# Antibody Fv designs against bacterial large ribosomal subunit protein bL9

Target sequence: MKVILRQNIDKLGKIGQIVDVKDGYALNYLIPKGFAYVAVKGNVKALEEEKKVVEKRNQQELKAAETLASELEKISVTIPVQVGEEDKIFGSVTTQMIADALKEKGHDIDKRKIEMEEQIKTLGIYNVNIKLHPSVNAKIKVWVVRE

Starting Fv, with heavy (H:) and light (L:) chains each numbered sequentially: VH: EVQLQESGPSLVKPSQTLSLTCSVTGDSITSRSWSWIRKFPGNKLEYMGYISFDGSTFYHPSLKSRISITRDTSKNQYYLQLNSVTTEDTATYYCASSRNQVWGAGTTVTVSS VL: DIVLTQSPATLSVTPGDSVSLSCRASQSLGPVLHWYQQKSHESPRLLIKYATQSVSGIPSRFSGSGSGTDFTLSINSVETEDFGMYFCQQSVGRPDTFGGGTKLEIK

The two are predicted to dock like this:
């Protein structure tokens, strides 16, 4: 029987593709699991409406991420550290420290979205990336200063 | 609660060495950096230097040839030595914590013949 | 050395007035500027850290603003206990430096 895929399925096809499969596979697995529709005119339209909803949501998420990135790039955060001989930093500058500093400035950012390109070993000003969306990163300045 | 208290002479003669002690309570001397700051007549403040948690030091470049900051971890104290003093070293001397910026009460030192 | 210039040198006010004290840096500090109060016969007291951050135990009438080279300490509705000297300090450059101070006095 012919079915329309609701998702990519390895070795079968891609979302929206009409494929011919054994009746038992369609009726006992693909359709009950929600992986496919029967390939009829009404189900093609239903899939098109699902795609529109997902696309609208993705655009809203992208816009929200771009707005937040614009706000974040205007700020800097301060991480006081202890330094010893030759200005070696005691301990390490962690993503948790940066997340805490951002929260103190009114931005609740998940530390897992904070990316440091290199290990911070000395005092200075560092650019740190925050991944807000697959297509949107924000760069913030991090002041690593002597306490 | 961290507390700092300066002690030492109130009068030192020119060309002598000024020696001050800062006694620290409520924290270990090895847990953070500790500084010496002085206030001249006329309300000008000068950051003299510090001793870090690991015993390393930083000195103001203008004082580097005659300043020494040391510590005694068993007494939980740190010290200022300023060699070859002049009347221009007359000031109120403060010890201070770097993290919380907690200051001692200060001790006034006059350099005069 | 980083020079901090405080203005005005003296500010005469009546209790209840709101005032602003200025600190200008010879180079950018980002947010790394601190404000202290020193009353007669007392040691300095930290009021504001990192330009804008509140300090526990300090009345909410004290606030800080600015970044880079221009910084302001604001006191809303000055109280009689607020008269004294005010200093800014930077801790970005070595050595740390202080401003020359602003004296807040009763009119």

All structures and outcomes here are computed predictions, and experiments might show something different.

## H:S98G and L:G30T

This design combines H:S98G in CDR-H3 with L:G30T in CDR-L1, and is a poorer predicted binder than the starting Fv, which remains the incumbent. H:98 only grazes target E147 as either residue, while threonine at L:30 packs against target W143, which glycine hardly reaches. Target R146 gains contacts with L:S91 and L:R94 but loses its packing with H:Y50. These mixed changes do not single out either mutation as the cause.

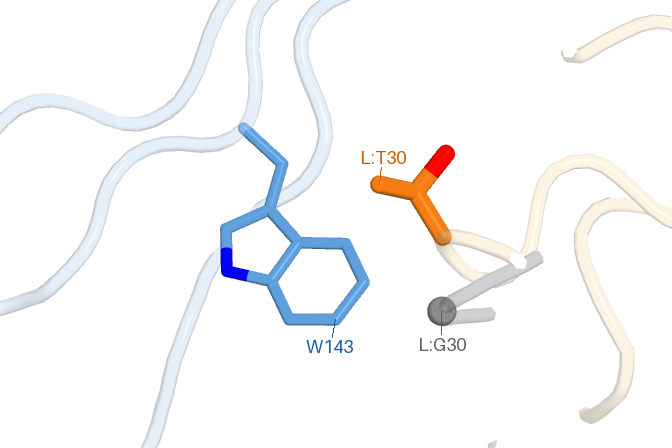
L:G30T beside target W143, with the old binder laid onto the new pose (old side chain gray, new one orange, target residues blue). Throughout, dashed lines are the polar contacts of just the one model drawn; the text follows the consensus of the predictions, so the two can differ.

## H:F53S and H:D54G

With H:F53S and H:D54G in CDR-H2, predicted binding is far weaker. In the incumbent, H:F53 lies against target Q82, V83, G84 and F90, while H:D54 touches G84 and hydrogen-bonds to the E85 backbone. The mutant cannot be placed reliably on the target. Removing both side chains probably strips away much of the loop's grip, though their separate shares are unknown.

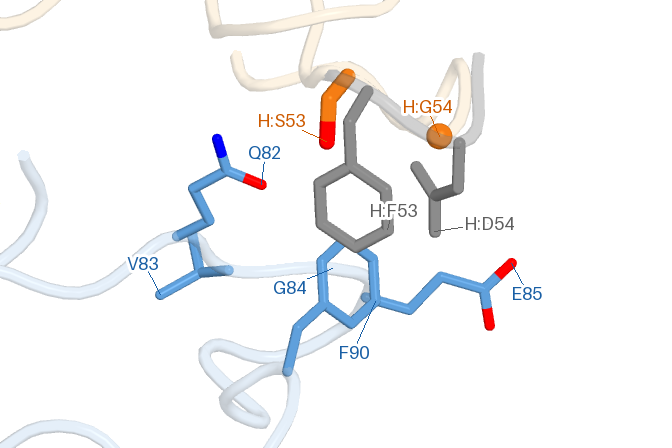
H:F53S and H:D54G with target Q82, V83, G84, E85 and F90.

## L:L29I and L:R94K

Pairing L:L29I in CDR-L1 with L:R94K in CDR-L3 is expected to enhance affinity, and this design becomes the incumbent. L:29 stays at the fringe of target W143. Lysine at L:94 keeps the salt bridge to target D87 without arginine's close approach to the positively charged target R146. Relief of that repulsion is a plausible explanation, but neither mutation is tested alone.

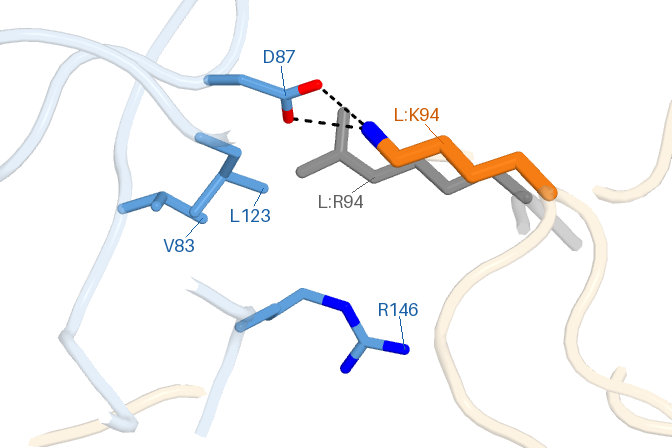
L:R94K among target V83, D87, L123 and R146.

## H:R32E and H:S56G

Together, H:R32E in CDR-H1 and H:S56G in CDR-H2 leave predicted binding about the same, so neither is kept. H:32 only brushes target Q82 with either charge. Glycine at H:56 gives up serine's packing and hydrogen bond to the backbone of target E85, while H:S52 trades its bond to the target V83 backbone for packing on G84. These hydrogen bonds appear dispensable, at least in this combination.

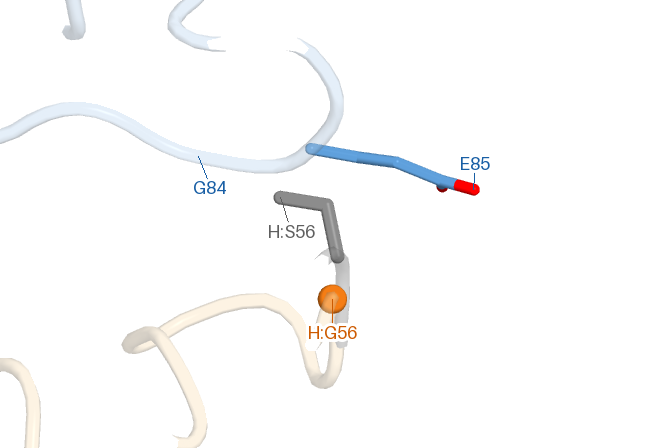
H:S56G next to target G84 and E85.

## L:V92L

L:V92L in CDR-L3 is predicted to be helpful and is carried forward. Both valine and leucine rest against target W143, so the partner is unchanged. Leucine is a carbon longer and branches farther from the backbone, which may let it cover the broad indole ring more snugly. As the only mutation in this design, it can take the credit.

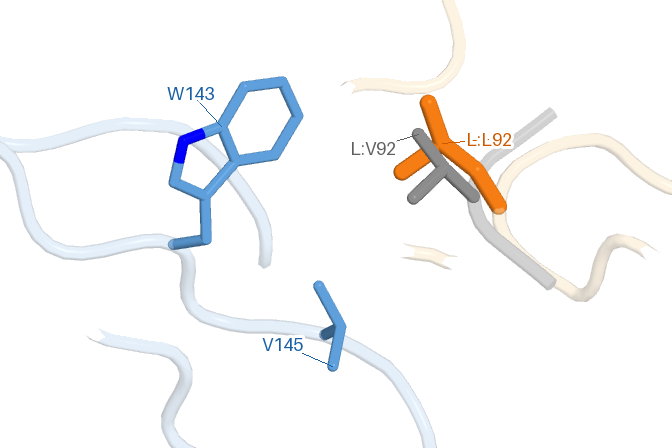
L:V92L with target W143 and V145.

## H:F53Y

The CDR-H2 mutation H:F53Y is predicted to be harmless but no improvement, and the incumbent keeps phenylalanine. Tyrosine covers the same target patch of Q82, V83, G84 and F90. The shared aromatic ring seems to do the work, with the hydroxyl adding no evident benefit.

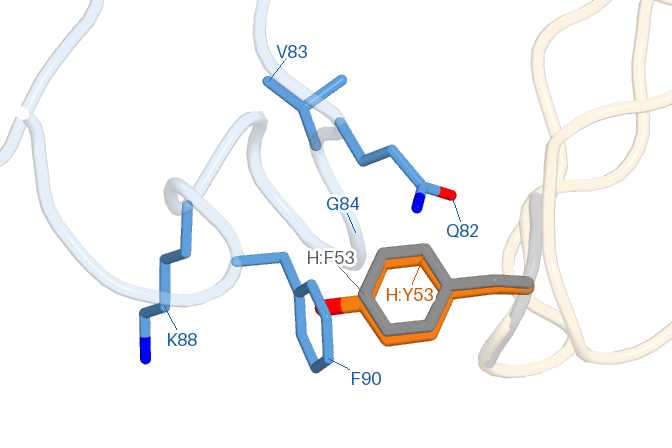
H:F53Y amid target Q82, V83, G84, K88 and F90.

## H:S56T and L:G30A

Predicted binding is weaker with H:S56T in CDR-H2 and L:G30A in CDR-L1, and both are dropped. Threonine preserves serine's contacts with target E85 and adds packing on G84. Alanine at L:30 now lies against target W143, but neighboring L:P31 loses its own contact with that ring. As with L:G30T, a side chain here may disturb how the loop sits, although both designs include a heavy-chain mutation that could be responsible.

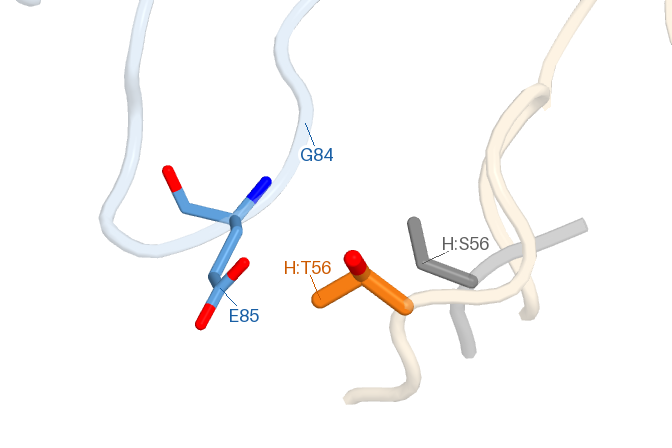
H:S56T alongside target G84 and E85.

## L:V32T

L:V32T in CDR-L1 makes little difference to predicted binding, and valine stays. In the incumbent, valine only skims target W143 and V145, whereas threonine packs against V145. The two side chains have nearly the same branched shape, which may be why exchanging a methyl for a hydroxyl is tolerated.

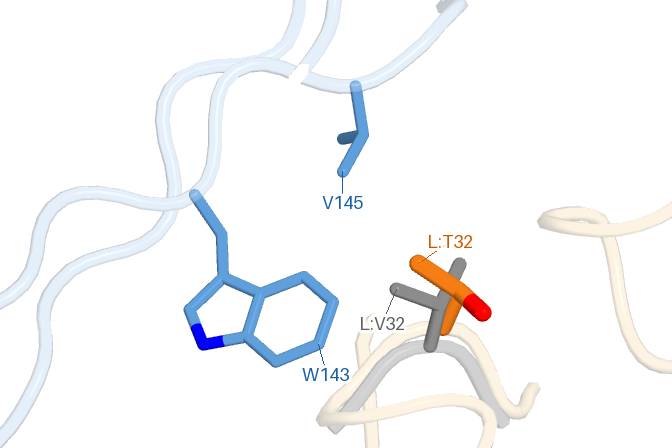
L:V32T near target W143 and V145.

## H:F53V and L:Y50P

The design with H:F53V in CDR-H2 and L:Y50P in CDR-L2 is a far poorer predicted binder than the incumbent. Valine still reaches target Q82 and F90 but loses V83 and G84. Proline retains target T78 but gives up tyrosine's contacts with P80 and V145. New packing of H:D54 on target F90 and a hydrogen bond from L:Q53 to target T78 do not compensate. The loss of broad aromatic surface at one or both sites is the likely cause.

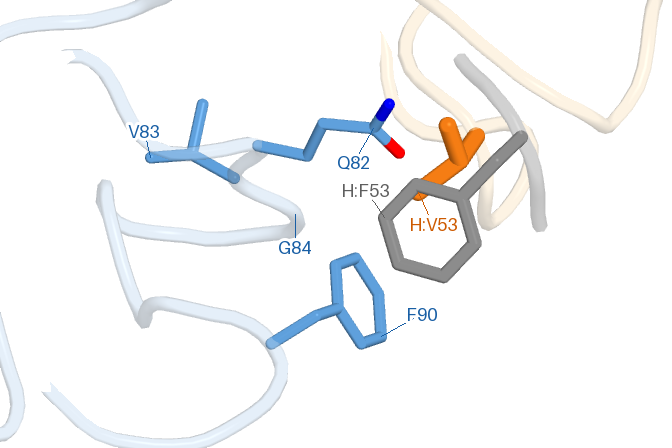
H:F53V with target Q82, V83, G84 and F90.

## L:K94N

L:K94N in CDR-L3 is expected to reduce affinity, so lysine is retained. The neutral, shorter asparagine forms a hydrogen bond to target R146 in place of the salt bridge to target D87. This single mutation suggests that the charge pair is worth more than the polar contact replacing it.

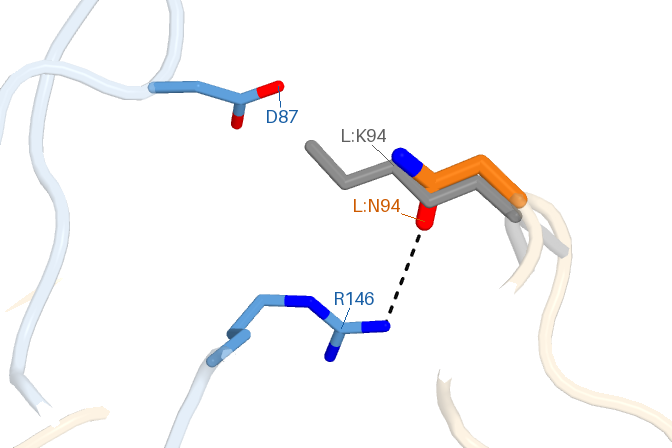
L:K94N with target D87 and R146.

## H:S52T

H:S52T in CDR-H2 is predicted to be neutral, and the incumbent stands. Serine's hydrogen bond to the backbone of target V83 gives way to threonine packing against target G84. A small, uncharged residue can apparently serve here through either contact.

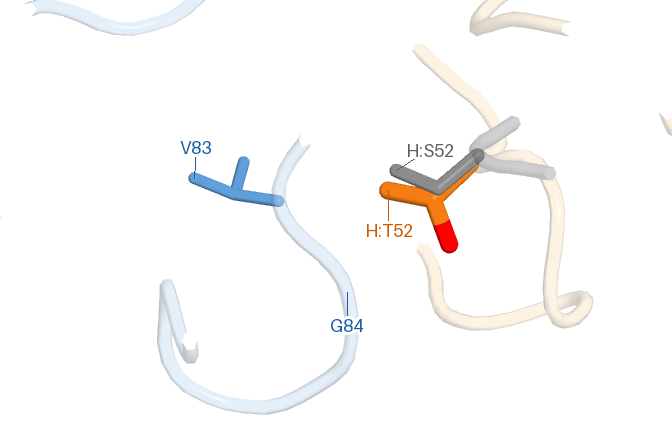
H:S52T beside target V83 and G84.

## L:P31R and L:S91E

Combining L:P31R in CDR-L1 with L:S91E in CDR-L3 is predicted to be very harmful. In the incumbent, L:P31 rests on target W143 and L:S91 has only slight contact with target R146. The mutant has no dependable modelled pose, so its contacts cannot explain the result. Both mutations add bulk and charge at the interface, and either could be at fault. Neither is kept.

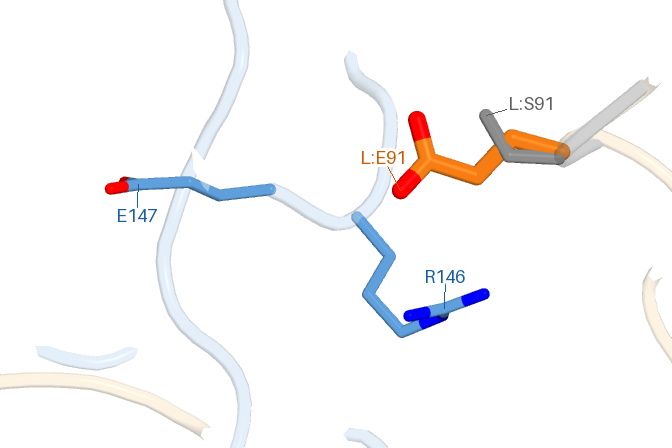
L:S91E near target R146 and E147, with the variant laid onto the earlier design's pose.

## H:S52Y and H:D54Y

Placing two tyrosines in CDR-H2, H:S52Y and H:D54Y, makes predicted binding much weaker than the incumbent's. H:Y52 packs against target V83 instead of hydrogen-bonding to its backbone. H:Y54 keeps aspartate's contacts with target G84 and E85 and adds F90. However, H:F53 comes away from target V83 and G84, and H:S56 loses its bond to the E85 backbone. The extra rings probably crowd the loop out of its close fit.

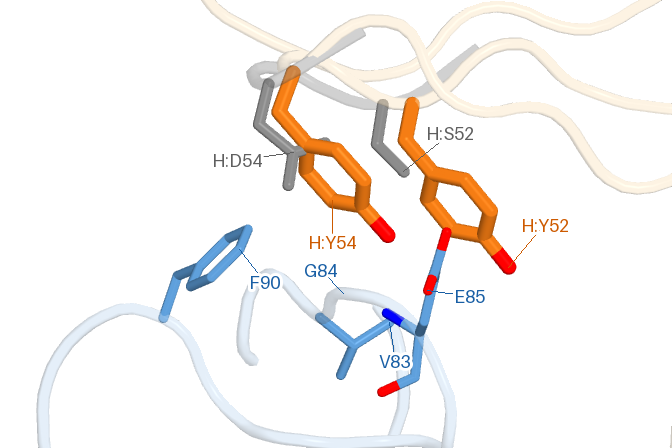
H:S52Y and H:D54Y with target V83, G84, E85 and F90.

## H:R99Y and L:P31E

With H:R99Y in CDR-H3 and L:P31E in CDR-L1, the design is a better predicted binder and takes over as the incumbent. Tyrosine at H:99 still packs against target E147 but forfeits arginine's salt bridge to it. Glutamate at L:31 exchanges proline's packing on target W143 for a salt bridge to K105, on a target helix.

Elsewhere, L:Q53 gains packing on target E104 and L:S91 a backbone hydrogen bond to target R146, while L:Y50 loses target V145. Engaging the helix may outweigh the losses, but the gain belongs to the pair of mutations.

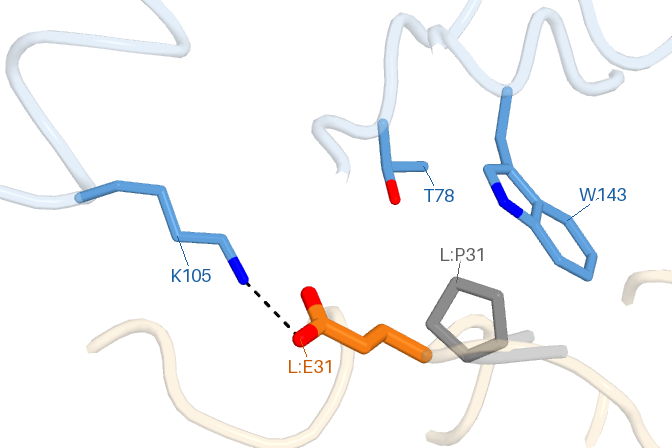
L:P31E with target T78, K105 and W143.

## H:S52D

H:S52D in CDR-H2 is expected to reduce affinity sharply, and serine stays. The incumbent's hydroxyl bonds to the backbone of target V83, while the mutant yields no trustworthy bound structure. Losing that bond is unlikely to be the whole reason, since threonine loses it harmlessly. More plausibly, a charged carboxylate is costly to bury so close to the target backbone.

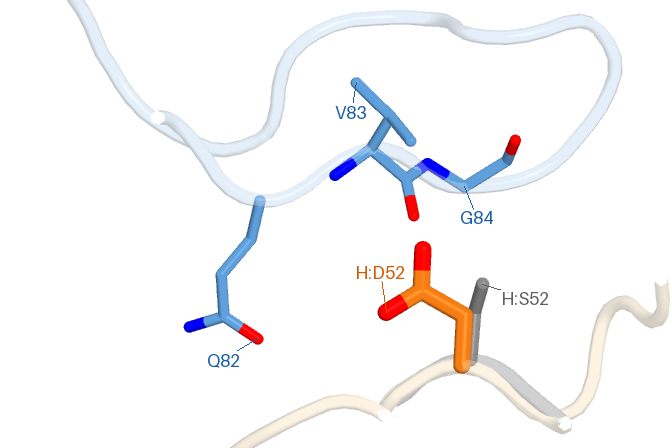
H:S52D near target Q82, V83 and G84, with the variant laid onto the earlier design's pose.

## H:Y99N

Predicted binding is essentially unchanged by H:Y99N in CDR-H3, and the incumbent keeps tyrosine. Asparagine also packs against target E147, so an aromatic ring seems unnecessary here. L:V32 loses its packing on target V145 and L:S91 its backbone bond to target R146, with no evident net cost.

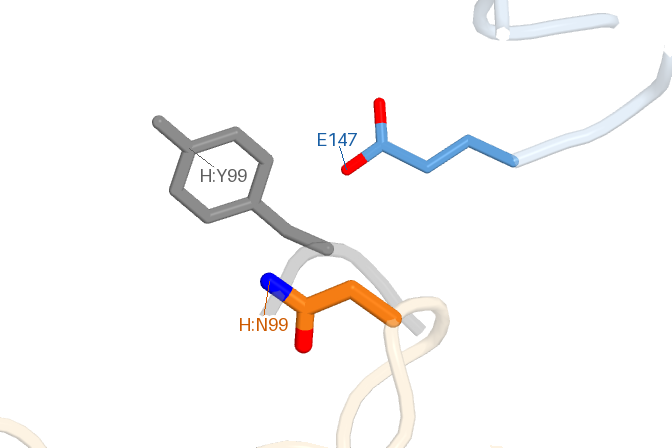
H:Y99N beside target E147.

## The design with H:R99Y, L:L29I, L:P31E, L:V92L and L:R94K

The best design overall carries these five mutations. Its predicted binding is far stronger than that of the starting Fv, and its interface is modelled with confidence.

Final sequence: VH: EVQLQESGPSLVKPSQTLSLTCSVTGDSITSRSWSWIRKFPGNKLEYMGYISFDGSTFYHPSLKSRISITRDTSKNQYYLQLNSVTTEDTATYYCASSYNQVWGAGTTVTVSS VL: DIVLTQSPATLSVTPGDSVSLSCRASQSIGEVLHWYQQKSHESPRLLIKYATQSVSGIPSRFSGSGSGTDFTLSINSVETEDFGMYFCQQSLGKPDTFGGGTKLEIK

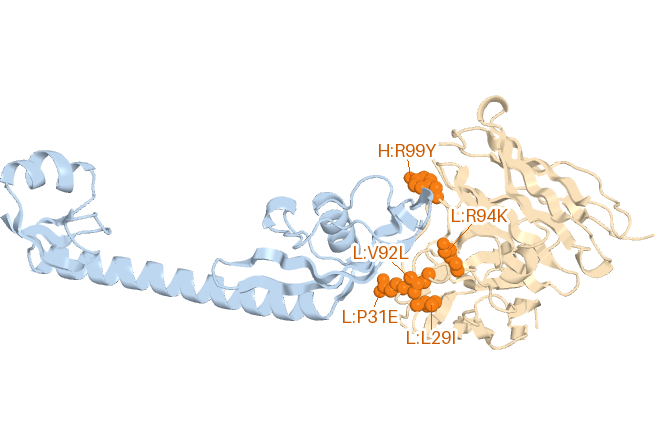
The whole final complex, with the target pale blue, the binder pale orange and the side chains that differ from the start as orange spheres.

## What the predictions favor

Along target Q82 to E85 and F90, the predictions favor an aromatic ring at H:53, either phenylalanine or tyrosine, with compact neighbors. H:52 suits a small, uncharged residue such as serine or threonine. H:S31, H:D54 and H:S56 supply hydrogen bonds along this stretch, though the one from H:S56 appears expendable.

On the light chain, leucine is preferred to valine at L:92 against target W143, and lysine to asparagine at L:94 opposite target D87. The best design also sets L:Y50 on target T78 and P80 and pairs L:E31 with target K105, a glutamate supported only in combination with H:R99Y. Target R146 is held by H:Y50 and L:D96, whose alternatives are untested. There is latitude at H:99, where tyrosine and asparagine both serve, and at L:32, which accepts valine or threonine.

The predictions argue against aspartate at H:52, tyrosines on both sides of H:53, and L:P31R together with L:S91E. Designs that remove the H:53 ring or replace L:G30 also have weaker predicted binding, although each includes a second mutation. Added packing deserves caution on this target when it comes at the expense of a neighboring residue's contacts.